# Designing a minibinder against a DUF1508 domain

The target is a bacterial DUF1508 domain-containing protein.

Target sequence: MATFPFGWLRGIEDDNWQILWDSQTRILYVKGALSKRVIDLGQSSTWQEAKSLADRVRNEPELYIDL

Starting minibinder: SVRALYEDSIRRLEELLRAIAHDPRFAADRRMVRGIIDEAREQLADAERSGDRRRNRITAVLFHTATRNLVAEIRAAMQ

Backbone model:
């Protein structure tokens, strides 16, 4: 299993969230470091789609983290 | 160090690219691996600008672990 980190979302709802991508399942998700909550952001068919989604999450995290 | 971890990750991925360079079964994997190399370079650049050394080290270790697992998975599929 190869789960790649795409960065951190700091200070959202008093937590830090890590953007993670599983290259086998191709699911992108965020995981709260304190809450342990996992938000599934969907499966991407290609790396380029996964990277684009990860970049959007980094730029507008409030749209993807429903707290 | 964070730099050493990312540089080792990149080295392992570049070795893998050479191993699959001419195998049409792995065309999509080559595109993915090239993208992951670019991401490793971006994360290293970000880490060298950031003051959060602990999170940067954690991220670099996770990236390196994921790299080793991916390389092992693709090499197993080559057999």
């Amino acid at each position: 299993m190869a789960t790649f980190p795409f960065g951190w979302l700091r200070g959202i709802e008093d937590d830090n969230w890590q953007i993670l991508w599983d290259s086998q399942t191709r699911i992108l998700y965020v995981k709260g470091a304190l809450s342990k909550r996992v938000i599934d952001l969907g499966q991407s068919s290609t790396w380029q789609e996964a990277k684009s989604l990860a970049d959007r999450v980094r730029n507008e995290p409030e749209l993807y983290i429903d707290l | 160090s964070v730099r050493a971890l990312y540089e080792d990750s990149i080295r392992r991925l570049e070795e893998l690219l050479r191993a699959i360079a001419h195998d049409p079964r792995f065309a999509a994997d080559r595109r993915m691996v090239r993208g992951i190399i670019d991401e490793a370079r971006e994360q290293l650049a970000d880490a060298e600008r950031s003051g959060d050394r602990r999170r940067n080290r954690i991220t670099a270790v996770l990236f390196h672990t994921a790299t080793r697992n991916l390389v092992a998975e693709i090499r197993a599929a080559m057999q």

All structures and binding outcomes here are computational predictions, and none has been measured.

## Helix 3 and the loop before it

The first variant, L62→F/E73→K, scores level with the starting design, which remains the baseline. Both swaps lie in binder helix 3. L62 rests against target P5, and the larger phenylalanine also reaches Q18 and L20. Meanwhile, E73 hydrogen-bonds to the backbone of target M1, whereas lysine only grazes Q24. A gain may offset a loss, or neither swap may matter much.

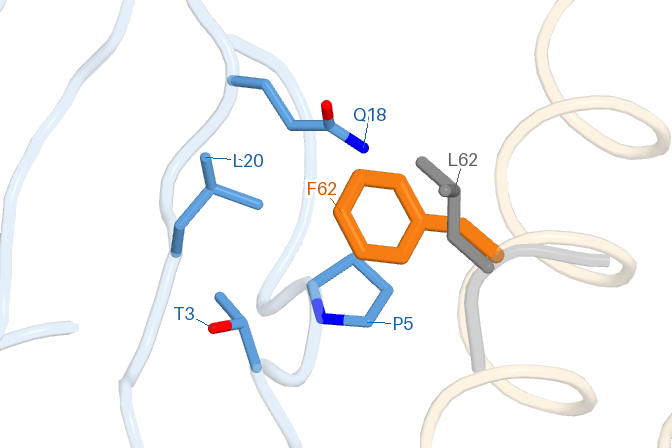
L62→F beside target T3, P5, Q18 and L20, with the old side chain in gray, the new one in orange and target residues in blue. The close-ups each come from a single predicted structure, whose polar contacts are dashed; the description keeps to bonds found in a majority of the models.

D52→S leaves predicted affinity essentially unchanged and is not kept. From the binder loop before helix 3, D52 lies against target R10 and forms a salt bridge with it, while serine finds no lasting partner. That charge pair appears dispensable, as solvent-exposed salt bridges often are.

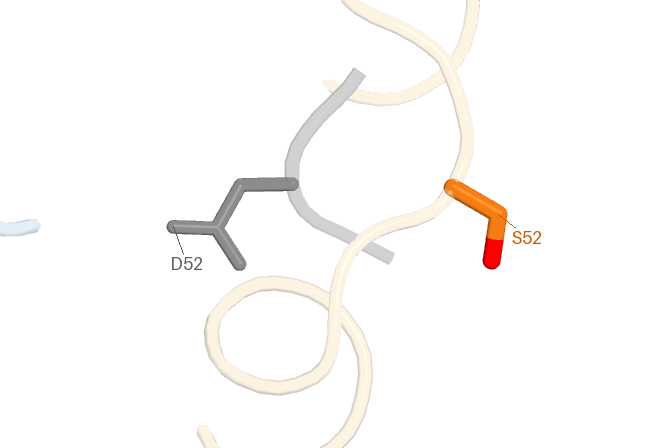
D52→S, with the old binder overlaid on the new pose and no target residue near enough to draw.

With L70→D in helix 3, predicted affinity decreases. The leucine covers target F4, but with aspartate the model cannot place the binder reliably. A charged group is costly to strip of water, so it is probably a poor neighbour for this aromatic ring.

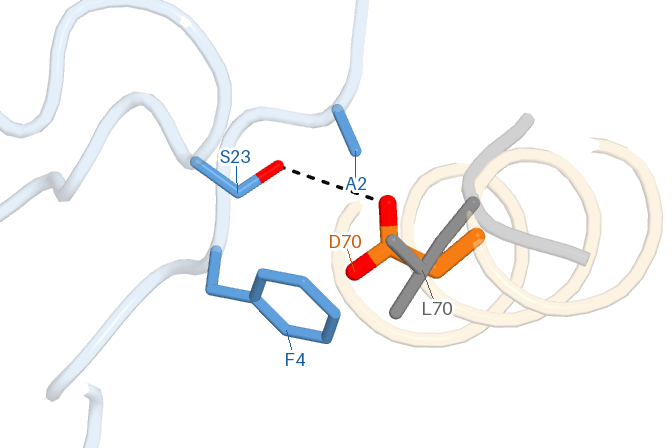
L70→D with target A2, F4 and S23.

## Helix 2 and the neighbouring face of helix 3

E42→T/T59→D underperforms the baseline in silico. In binder helix 2, E42 forms a salt bridge with target K51; in helix 3, T59 touches target P5 and hydrogen-bonds to W8. The variant's binding mode is uncertain. Removing the charge pair or putting a carboxylate beside proline could each be responsible.

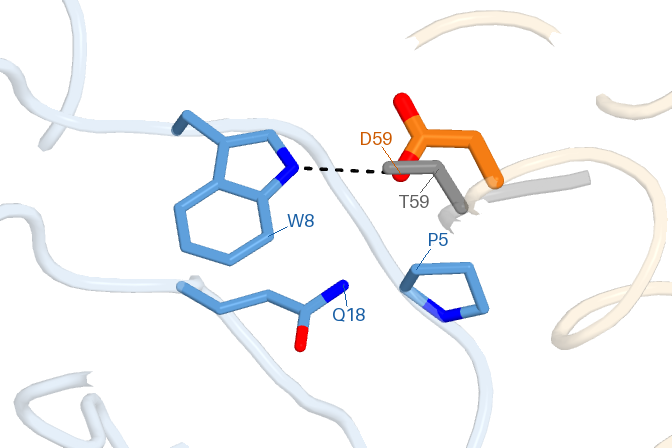
T59→D with target P5, W8 and Q18.

Predicted affinity increases with E39→T/D46→E, and this pair of helix 2 swaps enters the baseline. E39 lies against target W47 and pairs with K51. Threonine gives up that salt bridge, but contacts both F6 and W47 and hydrogen-bonds to the latter, a good use of its methyl and hydroxyl groups. D46 has no regular partner, while glutamate, one carbon longer, reaches target R58 to form a salt bridge.

Elsewhere, the backbone of binder G35 gains a hydrogen bond to W47, and binder I58 settles against target W8. The fit seems to improve broadly, though this comparison cannot divide the credit between the swaps.

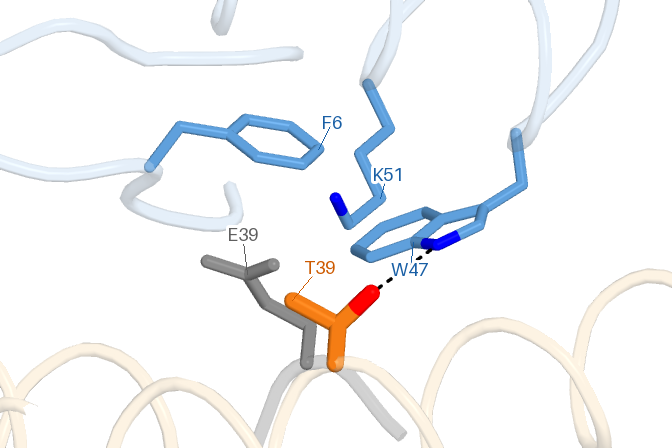
E39→T with target F6, W47 and K51.

T67→V, in helix 3, is expected to reduce affinity. Threonine and valine are similar in shape, and each only brushes target F4, so the local contacts do not explain the drop. Farther away, binder Q43 loses its hydrogen bond to the backbone of target P5, which may reflect a small shift in docking.

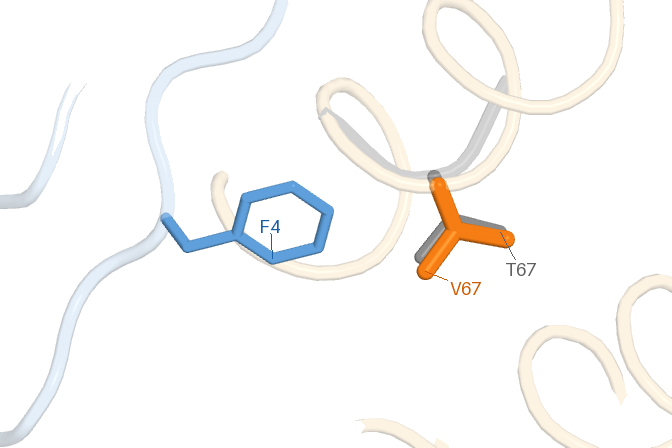
T67→V with target F4.

I58→T also scores below the baseline. This helix 3 isoleucine presses against target W8, which the smaller, more polar threonine hardly reaches. The tryptophan ring seems to need a nonpolar partner of sufficient length.

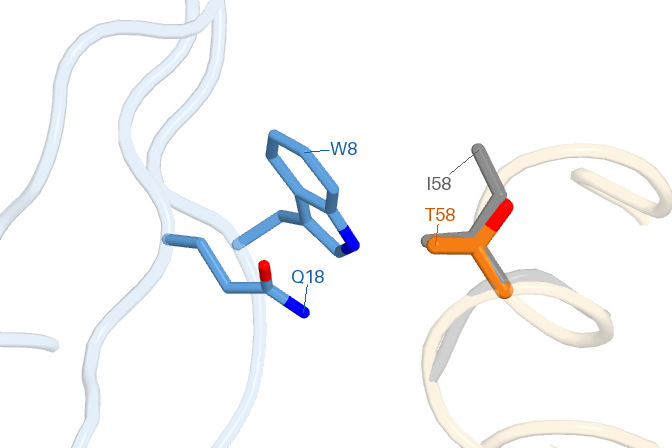
I58→T with target W8 and Q18.

## Facing the target's W47, K51 and R58

G35→I/S50→Y is far less likely to bind, by the model, and yields no dependable complex. Binder S50 is a loop residue with no persistent target contact, whereas G35 in helix 2 comes close enough to hydrogen-bond to target W47 through its backbone. Isoleucine could obstruct that approach, although the tyrosine may also contribute.

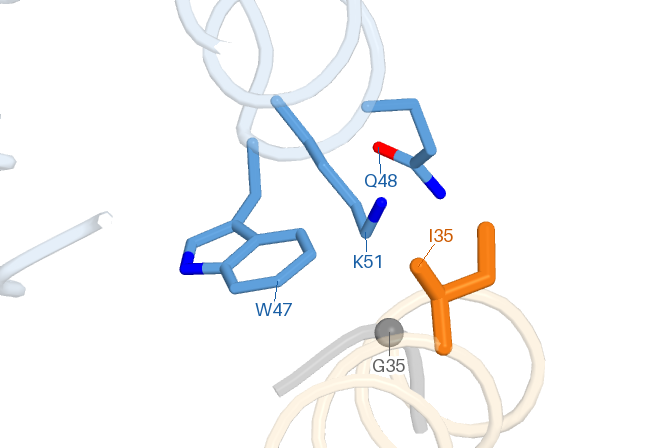
G35→I with target W47, Q48 and K51.

Predicted affinity falls with E46→Q in helix 2. Glutamine keeps the length of glutamate but lacks its charge, and the salt bridge to target R58 disappears with nothing in its place. Binder I58 also loses its contact with target W8. Since neither the short aspartate nor the neutral glutamine engages R58, the position appears to need both reach and negative charge.

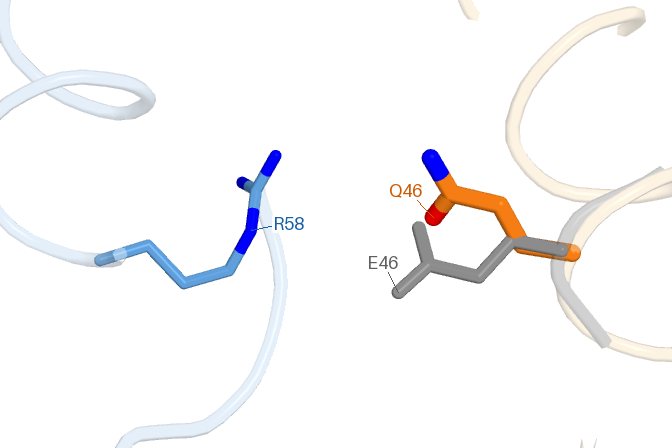
E46→Q with target R58.

G35→I/E73→A scores far below the baseline. The swaps alter the helix 2 glycine next to target W47 and remove the helix 3 glutamate that touches and hydrogen-bonds to target M1. No trustworthy pose emerges. The shared isoleucine is the natural suspect here and in G35→I/S50→Y, particularly as E73 was replaced earlier without a net penalty, but it is never tested alone.

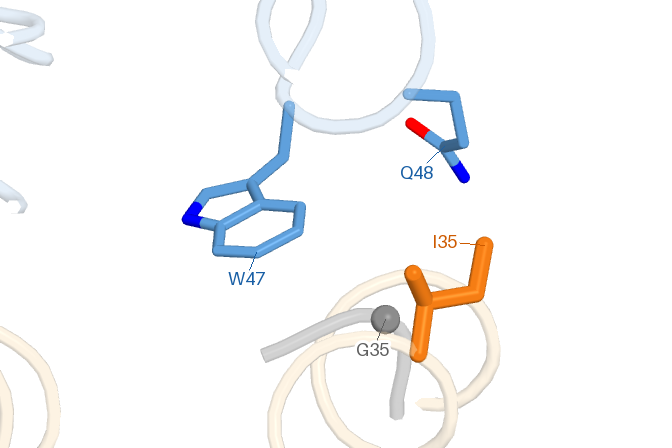
G35→I with target W47 and Q48.

For E42→K/R55→V, predicted affinity drops sharply, and the binder's placement is unresolved. Lysine at position 42 would confront target K51 with a like charge instead of a salt bridge. In helix 3, R55 lies against target W8 but also near the positively charged R10. Valine would remove that repulsion, yet might be too short to cover W8. Either swap could be costly.

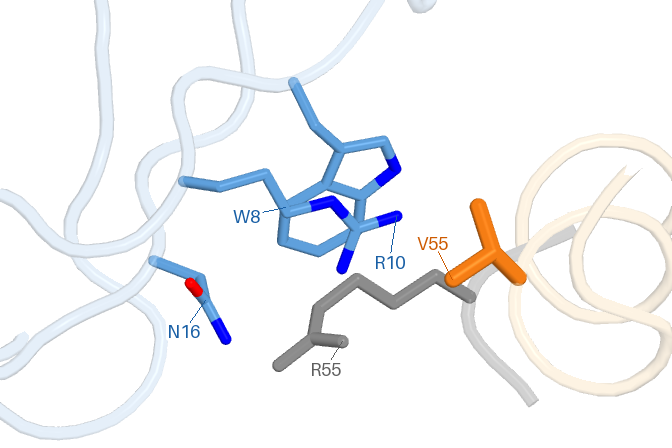
R55→V with target W8, R10 and N16.

E42→W alone is expected to reduce affinity greatly. Tryptophan cannot pair with target K51 and makes only glancing contact with R58. Two other helix 2 interactions vanish too: the Q43 hydrogen bond to target P5 and the E46 salt bridge to R58. The bulky ring may therefore disturb its neighbours as well as remove a useful charge.

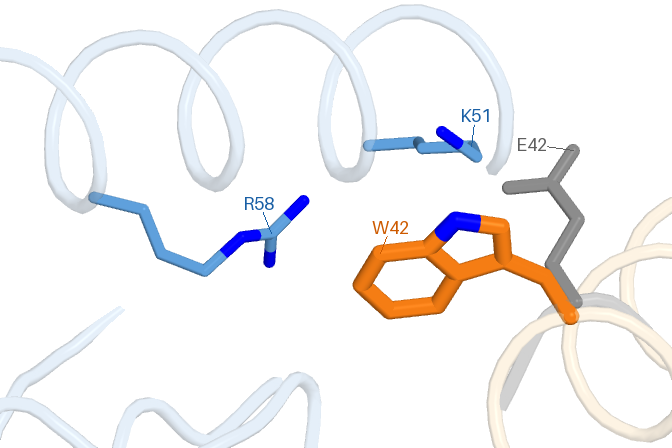
E42→W with target K51 and R58.

## Around the target's F4 and P5

M32→N/L70→V underperforms in silico. In binder helix 2, methionine contacts target W21, whereas asparagine lies against W47 instead. In helix 3, valine still meets target F4, as leucine does. Packing also disappears between binder I58 and target W8, and between binder E73 and target M1. Both replacements are smaller and may loosen the fit, but their effects cannot be separated.

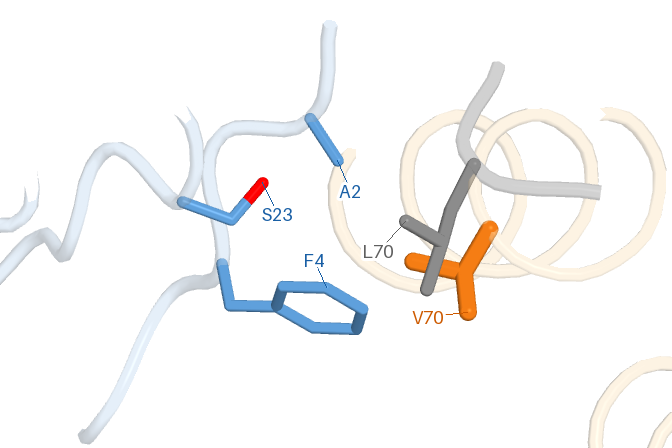
L70→V with target A2, F4 and S23.

The model rates E42→D/L62→Y as much less likely to bind and gives it no reliable pose. Aspartate retains the negative charge but may fall short of target K51. Tyrosine puts a large ring with a hydroxyl where leucine meets target P5. The earlier variant with F62 held level, which points suspicion toward position 42 without clearing the tyrosine.

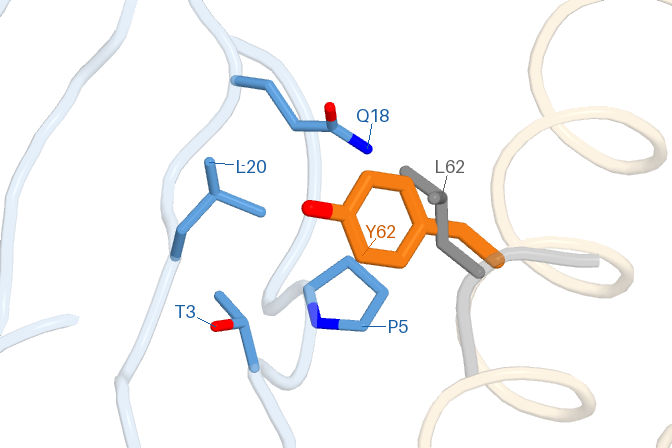
L62→Y with target T3, P5, Q18 and L20.

F63→M, in helix 3, scores far above the baseline and is carried forward. Both side chains pack against target F4 and P5, so the identity of their partners does not explain the gain. Flexible methionine may fit this surface better than a rigid ring and let the helices settle differently. Consistent with that, binder T39 now also touches target K51 and binder R55 hydrogen-bonds to target N16, although binder N69 loses its hydrogen bond to the M1 backbone.

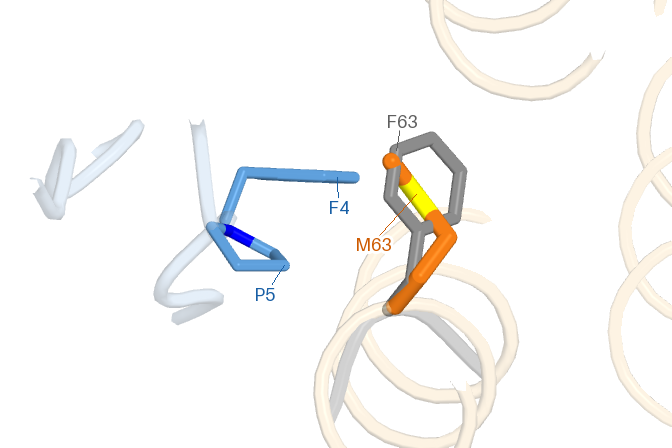
F63→M with target F4 and P5.

Next door, L62→I makes no appreciable difference to predicted affinity, so the baseline keeps leucine. Isoleucine preserves the contact with target P5, suggesting that this spot accepts either branching pattern in a nonpolar side chain of this size.

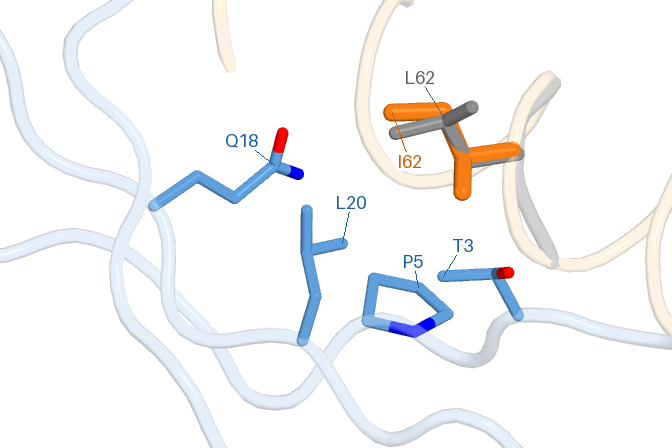
L62→I with target T3, P5, Q18 and L20.

## Helix 1 and the contact helices

L13→V performs on a par with the baseline in silico and is not adopted. Neither side chain in binder helix 1 has a stable target contact, yet the interface shifts. Binder I36, T39 and R55 gain packing against target M1, F4 and N16, respectively, while binder M32 leaves target W21 and both G35 and T39 lose their hydrogen bonds to W47. These exchanges may cancel, or may simply reflect variation between predictions.

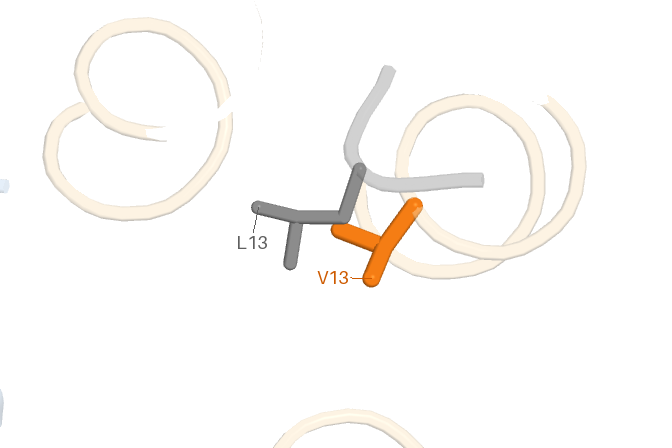
L13→V, with no target residue near enough to draw.

A large decrease in predicted affinity follows I36→V/E42→Y, both in helix 2. I36 spans target F4 and W47, which the shorter valine might cover less well, and tyrosine cannot replace the salt bridge to target K51. The pose is too uncertain to check either idea. The result resembles that of E42→W, though valine may share responsibility.

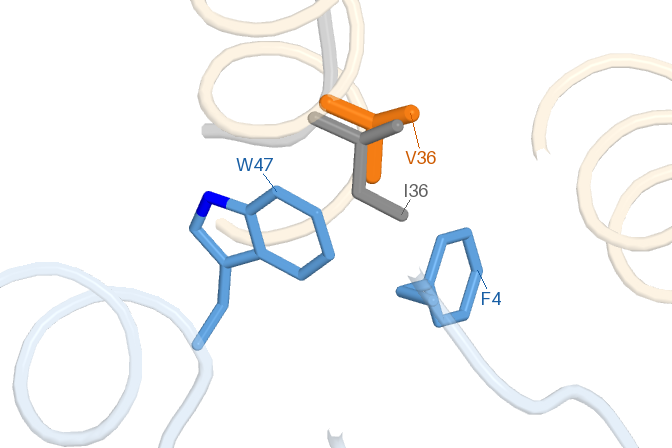
I36→V with target F4 and W47.

L62→I/T67→V scores about the same as the baseline, which stays in place. In helix 3, position 62 still contacts target P5 and position 67 still only skims F4. Binder D52 regains its salt bridge to target R10, while binder R55 comes near that same positive charge. The earlier penalty for T67→V does not recur alongside I62 and M63, so it may depend on the surrounding residues.

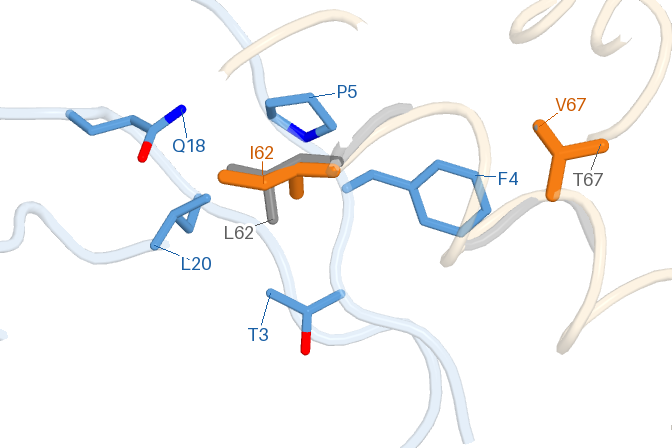
L62→I/T67→V with target T3, F4, P5, Q18 and L20.

## What the target wants from a binder

The best design carries E39→T/D46→E/F63→M. It scores far above the starting design, and its interface is modelled with confidence.

Final minibinder: SVRALYEDSIRRLEELLRAIAHDPRFAADRRMVRGIIDTAREQLAEAERSGDRRRNRITAVLMHTATRNLVAEIRAAMQ

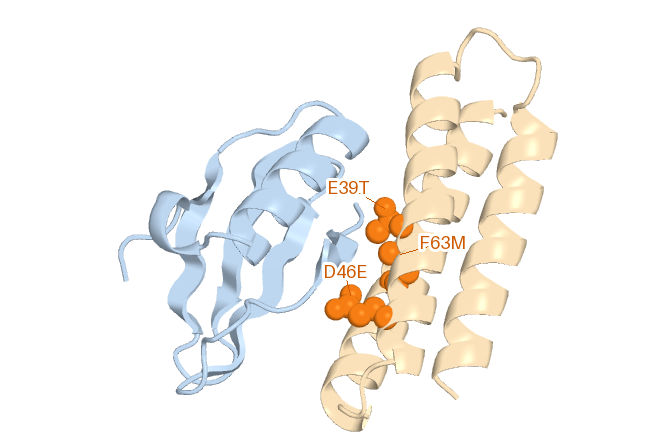
The whole final complex, with the target in pale blue, the binder in pale orange and side chains that differ from the start as orange spheres.

The predictions favor nonpolar cover for target F4 and P5, supplied by binder I36, L62, M63, A66 and L70. Methionine is strongly preferred to phenylalanine at position 63, and position 62 accepts leucine or isoleucine. Target W8 is best served by a substantial nonpolar side chain at position 58, flanked by binder R55 and the hydrogen-bonding T59.

Near target W47, the favored arrangement is a close approach by binder G35 and a compact, hydrogen-bonding T39, with M32 against target W21. Support for these three choices comes from combined swaps. Binder Q43 and E73 add hydrogen bonds to the target backbone, though E73 may be replaceable.

The predictions also favor glutamates at binder positions 42 and 46, facing target K51 and R58. Every variant that replaces E42 scores lower, although only tryptophan is tested alone. By contrast, the D52 salt bridge to target R10 seems optional.

The changes to avoid are losing either of those glutamates, putting aspartate at position 70, placing a small polar residue at 58 and, probably, adding bulk at 35.